User: The target is MLP-like protein 328 (MLP328) from Arabidopsis thaliana, and the binder is a nanobody.

Target sequence: MATSGTYVTEVPLKGSAEKHYKRWRSENHLFPDAIGHHIQGVTIHDGEWDSHGAIKIWNYTCDGKPEVFKERREIDDENMAVTFRGLEGHVMEQLKVYDVIFQFIQKSPDDIICKITMIWEKQNDDMPEPSNYMKFVKSLAADMDDHVLKA

Starting nanobody: AVQLQASGGGFVQPGGSLRLSCAASGFTFSDYAMGWFRQAPGKEREFVSAISWSGDSTYYADSVKGRFTISRDNSKNTVYLQMNSLRAEDTATYYCAADEWITYDTPKEYDYWGQGTQVTVSS

In silico complex, binder last:
Amino acid sequence: MATSGTYVTEVPLKGSAEKHYKRWRSENHLFPDAIGHHIQGVTIHDGEWDSHGAIKIWNYTCDGKPEVFKERREIDDENMAVTFRGLEGHVMEQLKVYDVIFQFIQKSPDDIICKITMIWEKQNDDMPEPSNYMKFVKSLAADMDDHVLKA
Amino acid sequence: AVQLQASGGGFVQPGGSLRLSCAASGFTFSDYAMGWFRQAPGKEREFVSAISWSGDSTYYADSVKGRFTISRDNSKNTVYLQMNSLRAEDTATYYCAADEWITYDTPKEYDYWGQGTQVTVSS
């Protein structure tokens, strides 16, 4: 019985991969205004908004339940990818490893893919797989799409 | 109703090749990841390969890397598995499956399954 795994999906987006990447890489303070039904707040715990290794705290609603999540991010500008490494929060009560990679890939002048990779390990065999969190992060990417185009 | 119809199996000598097809209907094919699984008699079903809805991400079990190639044609609602350099241990019933995202290094039940096609590799 597996207690760890990797999920991969792709979300189609419009516009510029660079602008979408910048939003996720550097502009998380814009998330509550853009997708406030998902994300109610983002704050800096350590570092700057655009720093590799910064620690940020997210207040969000997943399946109607308010949660808190603390992550350290890793920035990969060459691949336009940002990784959120889980440190603390409601999700970390279920998972001892929870890393989410958002990579933005330009497919054509106006068409992008956001590739989402979730790497996870359960706290114990009794915990569920994180399919609800995968559905949640897919929704974040999809719903942010319109707000990047307008910015 | 959802249907996944796998075909292209048969008898082949070691070192030979086969191409499997899986035709899909009853759902929006271009929204789904597709996978191939196999099951030999007396063994558990095992992962073979998977492909993202766009076709941009592909994954393979270690036992088939370099020999098998997954592809898809969204205009025909079909996923393919090109199997080259076949070995006796590739003998199995091959099943195609569809799901919202790829899972490749842990068991996951996919949403939809086909009935399978038999591949037999024998001298």

Where on the target does the nanobody sit?

Expert: It lies along the target's N-terminal strand and against a neighboring helix. All structures and effects on binding here are computed estimates, untested by experiment. Numbering runs sequentially along each chain, not by an antibody scheme.

In the binder's CDR2 loop, Ser52, Ser54 and Ser57 hydrogen-bond to target Glu10. In CDR3, Trp101 rests against both strand and helix, while residues 102 to 106 follow the strand toward the target's N-terminus. This design is the current lead.

User: In the first trial, where does p.Trp53Tyr/p.Asp105Ser land relative to the current lead?

Expert: On par in the predictions, so neither edit is kept. Like the tryptophan, binder Tyr53 hydrogen-bonds to the backbone of target Glu10 and touches Pro12, but the smaller ring misses Ile113. Binder Ser105 keeps a hydrogen bond to target Thr6 while losing the aspartate's bond to its backbone. Binder Tyr104 gains a backbone bond with target Thr6, and binder Lys108 a salt bridge with target Glu129, which may offset the losses.

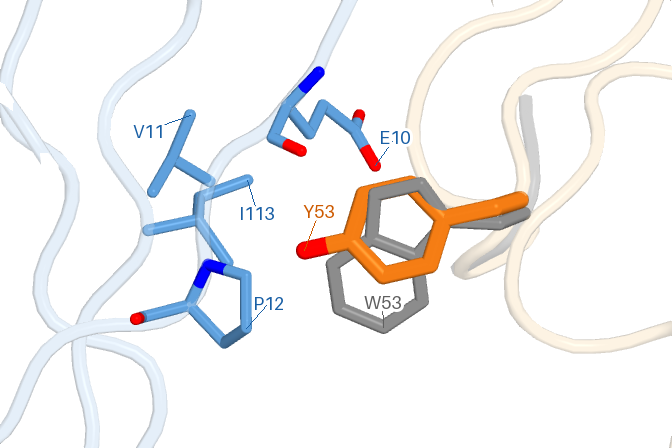
The p.Trp53Tyr edit, with the old side chain in gray, the new one in orange, and target Glu10, Pro12 and Ile113 in blue. Throughout, dashed lines are the polar contacts of just the one model drawn; the discussion ignores those that don't recur across predictions.

User: Is p.Asp31Tyr/p.Asp105Ser predicted to make this a weaker binder?

Expert: Yes, it is modeled as weaker, and the current lead stays. Binder position 31, in CDR1, makes no lasting target contact with either side chain. Binder Ser105 still rests on target Gly5 but loses the aspartate's hydrogen bonds to Thr6, and binder Trp101 loses touch with target Lys138. Those losses could explain the decline, though neither edit is isolated.

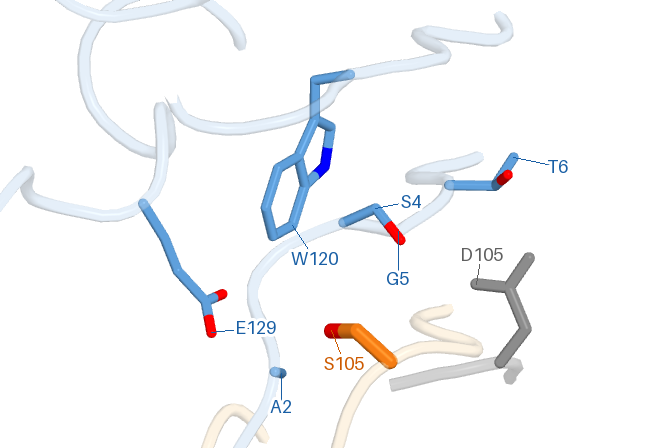
The p.Asp105Ser edit beside target Ser4, Gly5 and Thr6.

User: Weaker or stronger in the models: the binder with p.Trp101Tyr/p.Ile102Phe/p.Asp105Ser?

Expert: Far weaker, by prediction, so the edits are dropped. In the current lead, binder Trp101 spans target Tyr7 and Thr9 on the strand and Ser131, Met134, Lys135 and Lys138 on the helix, while binder Ile102 pairs backbones with target Val8. The variant cannot be placed reliably, so its contacts are unknown. A smaller ring beside a bulkier neighbor may spoil the fit.

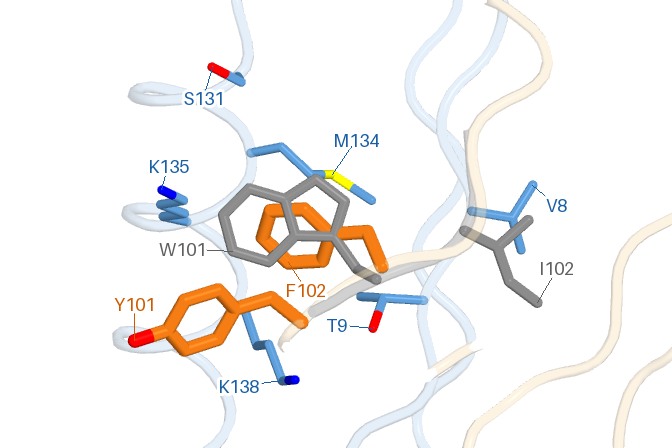
The p.Trp101Tyr/p.Ile102Phe edits near target Val8, Thr9 and Met134, with the old binder laid onto the new pose.

User: Where does p.Asp105Ser/p.Thr106Ser stand against the current lead?

Expert: Above it in predicted binding, and it becomes the current lead. Binder Ser105 gives up the aspartate's contacts with target Gly5 and Thr6 and takes over the hydrogen bond that binder Thr106 made to the backbone of target Ser4. Binder Ser106 bonds to target Glu129, although binder Trp101 loses target Thr9. Small, neutral side chains may settle more easily near that glutamate, but the gain belongs to the pair.

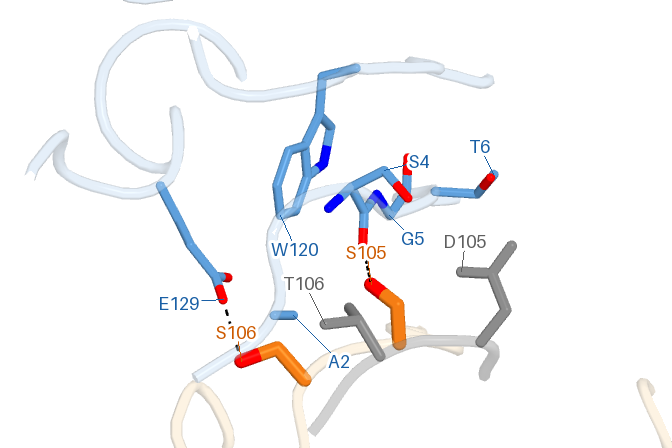
The p.Asp105Ser/p.Thr106Ser edits with target Ser4, Gly5, Thr6 and Glu129.

User: Would p.Ile102Tyr/p.Ser106Thr be expected to weaken binding?

Expert: Yes, the predicted loss is large, and the current lead holds. Before the edits, binder Ile102 pairs with the backbone of target Val8, and binder Ser106 bonds to target Glu129. Afterward, no dependable arrangement emerges. Since the starting design accommodates Thr106, suspicion falls on the aromatic ring at 102, which may crowd the strand pairing.

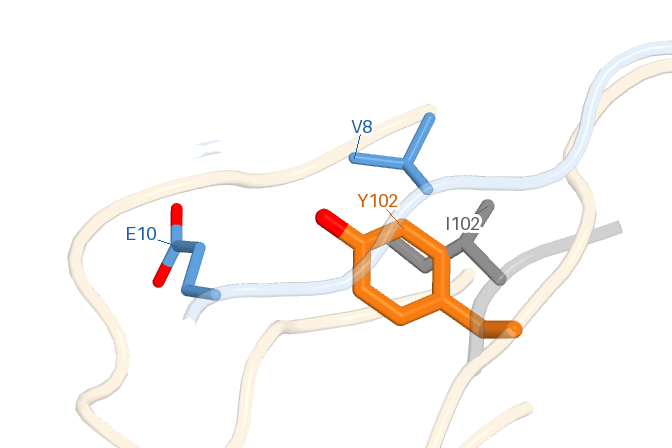
The p.Ile102Tyr edit near target Val8 and Glu10.

User: Is the prediction weaker or stronger with p.Trp101Tyr alone?

Expert: Predicted binding is much weaker, so the edit is discarded. Binder Trp101 bridges target Tyr7 and the helix, whereas tyrosine leaves the nanobody without a convincing position. This trial isolates the edit, and suggests that tyrosine cannot replace the broad surface of tryptophan's fused rings.

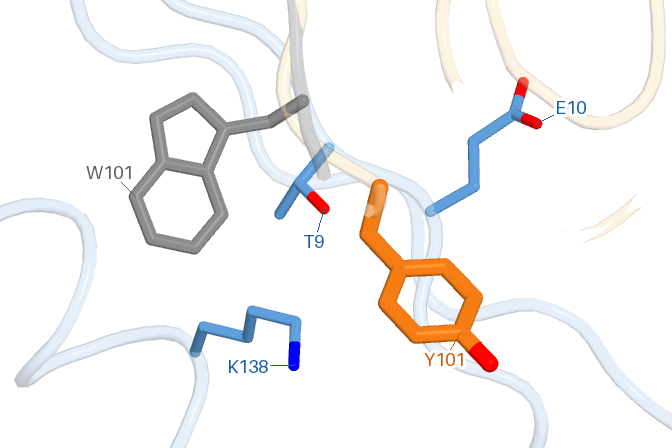
The p.Trp101Tyr edit with target Thr9, Glu10 and Lys138, the old binder superimposed on the new pose.

User: Where does p.Ser57Thr/p.Thr103Arg/p.Ser106Thr land?

Expert: About level in the models, leaving the current lead in place. Binder Thr57 preserves the hydrogen bond to target Glu10. Binder Arg103 still lies against target Tyr7, adding hydrogen bonds to Tyr7 and Ser131 and a salt bridge with Glu129. Binder Thr106 trades its predecessor's bond to target Glu129 for contact with Ala2 and Trp120. Binder Trp101 regains target Thr9, but binder Tyr59 loses a hydrogen bond to target Lys115. The new polar contacts may only repay those losses and the cost of immobilizing arginine.

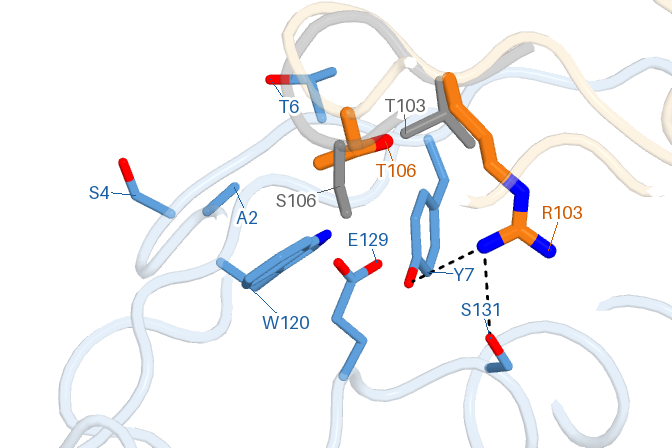
The p.Thr103Arg/p.Ser106Thr edits among target Ala2, Tyr7, Trp120, Glu129 and Ser131.

User: Does p.Tyr104Trp/p.Ser106Thr weaken the modeled binding?

Expert: No, it is predicted to be about equivalent, and the current lead remains. Binder Trp104 touches target Thr6 without the tyrosine's backbone pairing, while binder Thr103 picks up a bond to that backbone. Binder position 106 exchanges target Glu129 for Ala2, and binder Trp101 and Ser105 gain contact with target Thr9 and Trp120, respectively. The contacts appear to shift without net benefit.

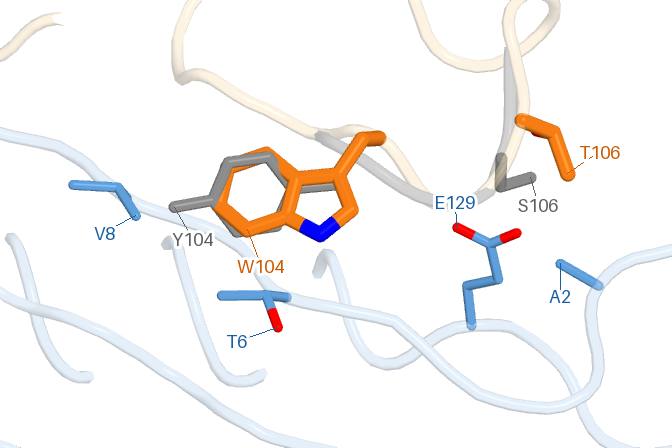
The p.Tyr104Trp/p.Ser106Thr edits with target Ala2, Thr6, Val8 and Glu129.

User: Weaker or stronger, as computed: p.Ile102Val/p.Ser106Thr?

Expert: Stronger by prediction, so the current lead now carries Val102, Ser105 and Thr106. Binder Val102 keeps the backbone bond with target Val8 and also nestles against it. Binder Thr106 again contacts target Ala2 in place of Glu129, and binder Trp101 recovers target Thr9. Valine's compact, beta-branched shape suits strands and may help, although the edits act together.

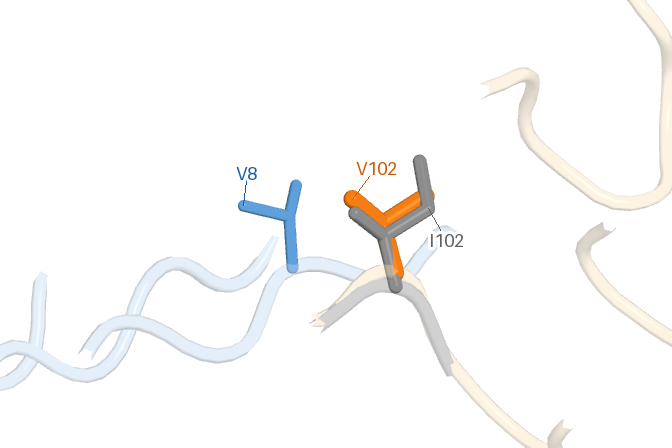
The p.Ile102Val edit beside target Val8.

User: Where does p.Val102Ile/p.Glu109Asp sit relative to the current lead?

Expert: Probably below it in predicted binding, so it is set aside. Binder Ile102 engages target Val8 as valine does, and binder position 109, in CDR3, has no persistent target contact either way. Binder Trp101 loses target Thr9, while binder Ser57, Tyr104 and Ser105 gain contacts with target Glu10, Val8 and Trp120, respectively. These mixed changes do not clearly explain the result.

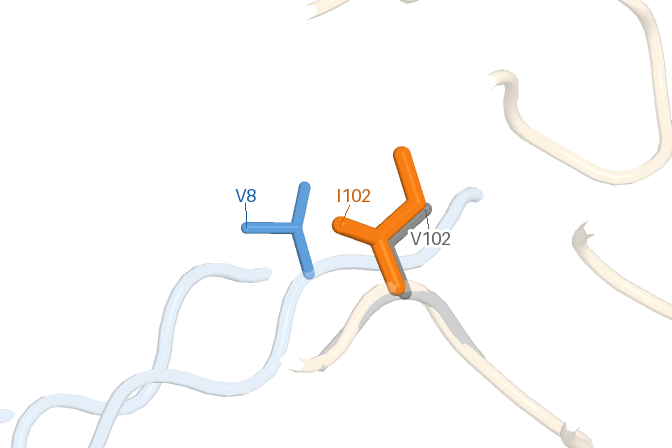
The p.Val102Ile edit next to target Val8.

User: Is p.Trp101Tyr/p.Val102Ile/p.Tyr104Trp expected to give a weaker binder?

Expert: Yes, far weaker in the models, and nothing carries forward. The current lead has Trp101 against the target's helix, with Val102 and Tyr104 bonded to the backbone of its strand. The variant has no trustworthy placement. Ile102 and Trp104 are each accommodated in earlier designs, so losing Trp101 is the likeliest cause.

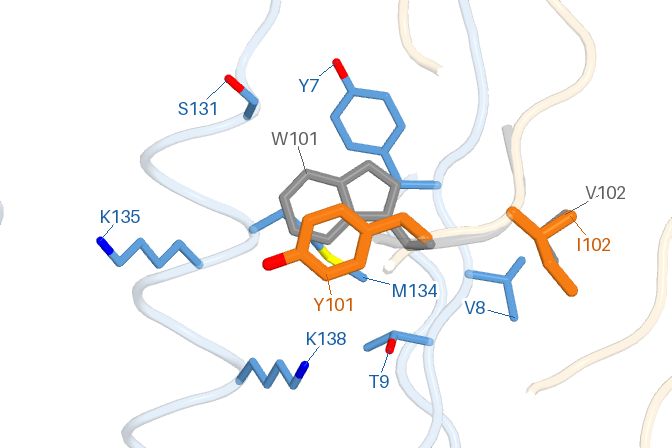
The p.Trp101Tyr/p.Val102Ile edits near target Tyr7, Val8, Met134 and Lys135.

User: Weaker or stronger in prediction: the binder with p.Val102Ile/p.Tyr104Phe?

Expert: It is computed to be stronger and becomes the current lead. Binder Ile102 and Phe104 retain the backbone bonds and packing with target Val8 and Thr6, respectively, while binder Ser105 loses contact with target Gly5. The tyrosine hydroxyl thus seems dispensable, but the contacts do not account for the gain, and neither edit can take sole credit.

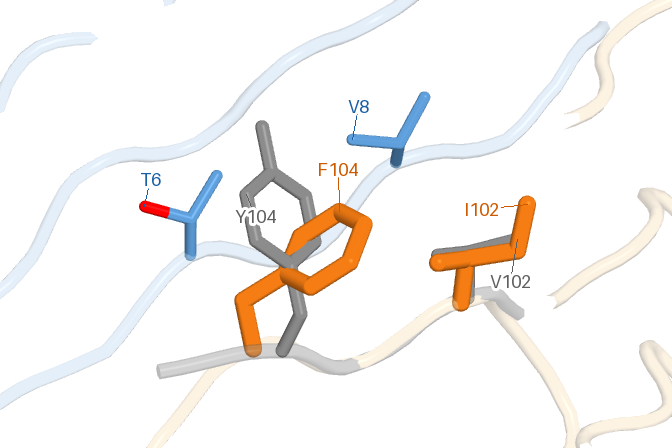
The p.Val102Ile/p.Tyr104Phe edits alongside target Thr6 and Val8.

User: Where does p.Ser57Asp/p.Trp101Tyr/p.Phe104Tyr land?

Expert: Far below the current lead in the predictions, so it is not adopted. The modeled position is too uncertain to show what becomes of the binder's contacts with target Glu10, the helix or Thr6. Tyr101 could explain the drop by itself. Binder Asp57 may add repulsion, since it puts a negative charge where serine hydrogen-bonds to target Glu10.

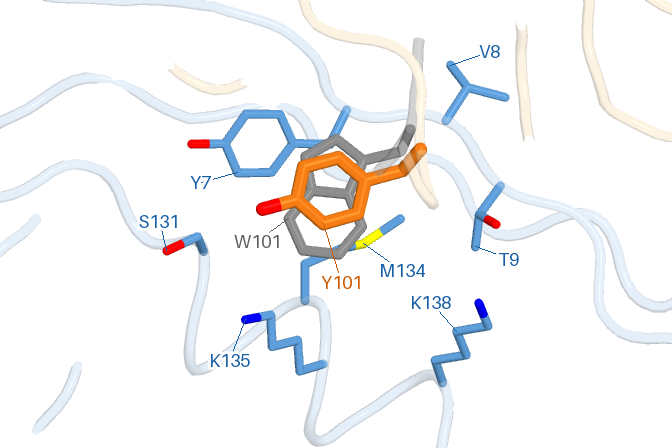
The p.Trp101Tyr edit with target Tyr7, Thr9, Met134 and Lys138.

User: Would p.Trp101Leu/p.Phe104Tyr reduce predicted binding?

Expert: Yes, the computed drop is large, and the current lead stands. The packing of binder Trp101 across strand and helix, and of Phe104 on target Thr6, gives way to a complex with no reliable geometry. Earlier leads carry Tyr104, which points to leucine: being hydrophobic is apparently not enough at 101.

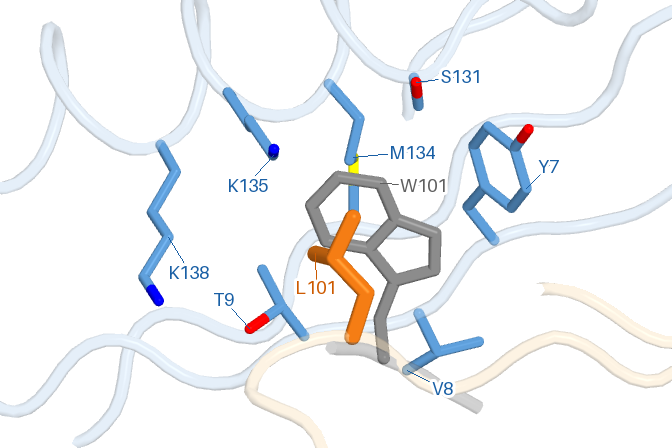
The p.Trp101Leu edit among target Tyr7, Thr9, Met134 and Lys135.

User: Weaker or stronger, as modeled: p.Trp101Phe/p.Phe104Tyr?

Expert: Much weaker by prediction, so the current lead is unchanged. Binder Phe101 reaches target Thr9, Met134 and Lys135 but misses Tyr7, Ser131 and Lys138. Binder Tyr104 touches target Thr6 without the backbone bond. Binder Ser52 replaces Trp53 in packing against target Glu10, and binder Ser105 gains contacts with target Ser4 and Gly5. Those gains apparently cannot offset the smaller ring's reduced coverage.

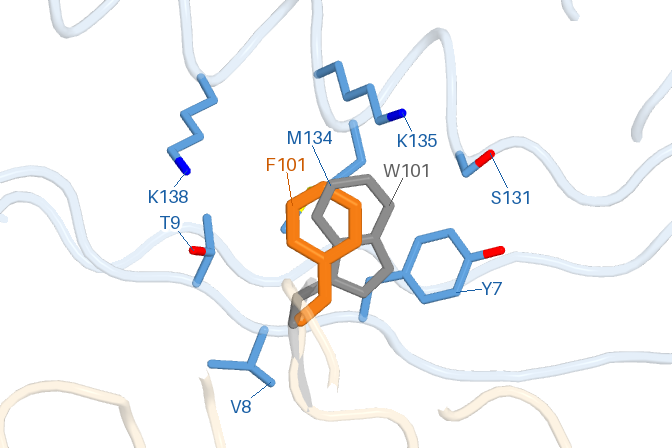
The p.Trp101Phe edit with target Tyr7, Thr9, Ser131, Met134, Lys135 and Lys138.

User: Which design comes out best overall?

Expert: The one whose net change from the start is p.Tyr104Phe/p.Asp105Ser, with positions 102 and 106 back at their original residues. It is predicted to bind far better than the starting design, with moderate confidence in the modeled interface.

Final nanobody: AVQLQASGGGFVQPGGSLRLSCAASGFTFSDYAMGWFRQAPGKEREFVSAISWSGDSTYYADSVKGRFTISRDNSKNTVYLQMNSLRAEDTATYYCAADEWITFSTPKEYDYWGQGTQVTVSS

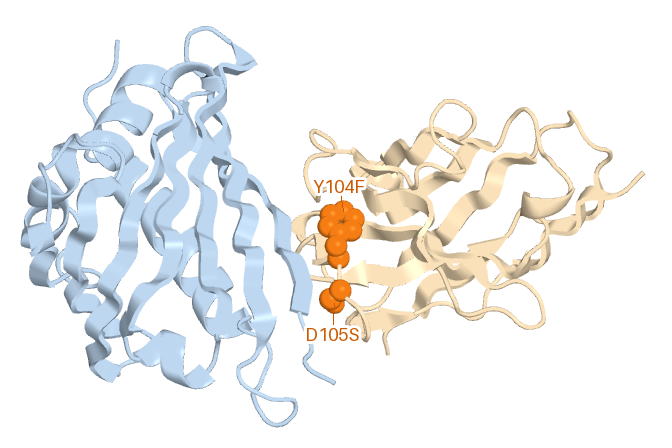
The whole final complex, with the target in pale blue, the binder in pale orange, and the side chains changed by p.Tyr104Phe/p.Asp105Ser as orange spheres.

User: What does this target want from a binder?

Expert: Above all, the predictions favor tryptophan at binder position 101, spanning the target's strand and helix. Next to it, they favor backbone pairing with target Val8 and Thr6, supported by isoleucine or valine at 102 and an aromatic residue at 104, phenylalanine in the best design. Small, neutral serine at 105 belongs to the favored combination, though it does not bring a gain in every setting, and serine or threonine fits at 106.

In CDR2, the models keep binder Ser52, Ser54 and Ser57 as hydrogen-bond donors around target Glu10, with binder Trp53 against target Pro12 and binder Tyr59 against target Val8. Binder Lys108, in CDR3, supplies a positive partner for target Glu129.

The predictions argue against tyrosine, phenylalanine or leucine at 101. Aromatic rings at 102 and aspartate at 57 also look risky, although they appear only alongside other edits. Extra bulk, whether arginine at 103 or tryptophan at 104, brings no predicted advantage in the combinations tried.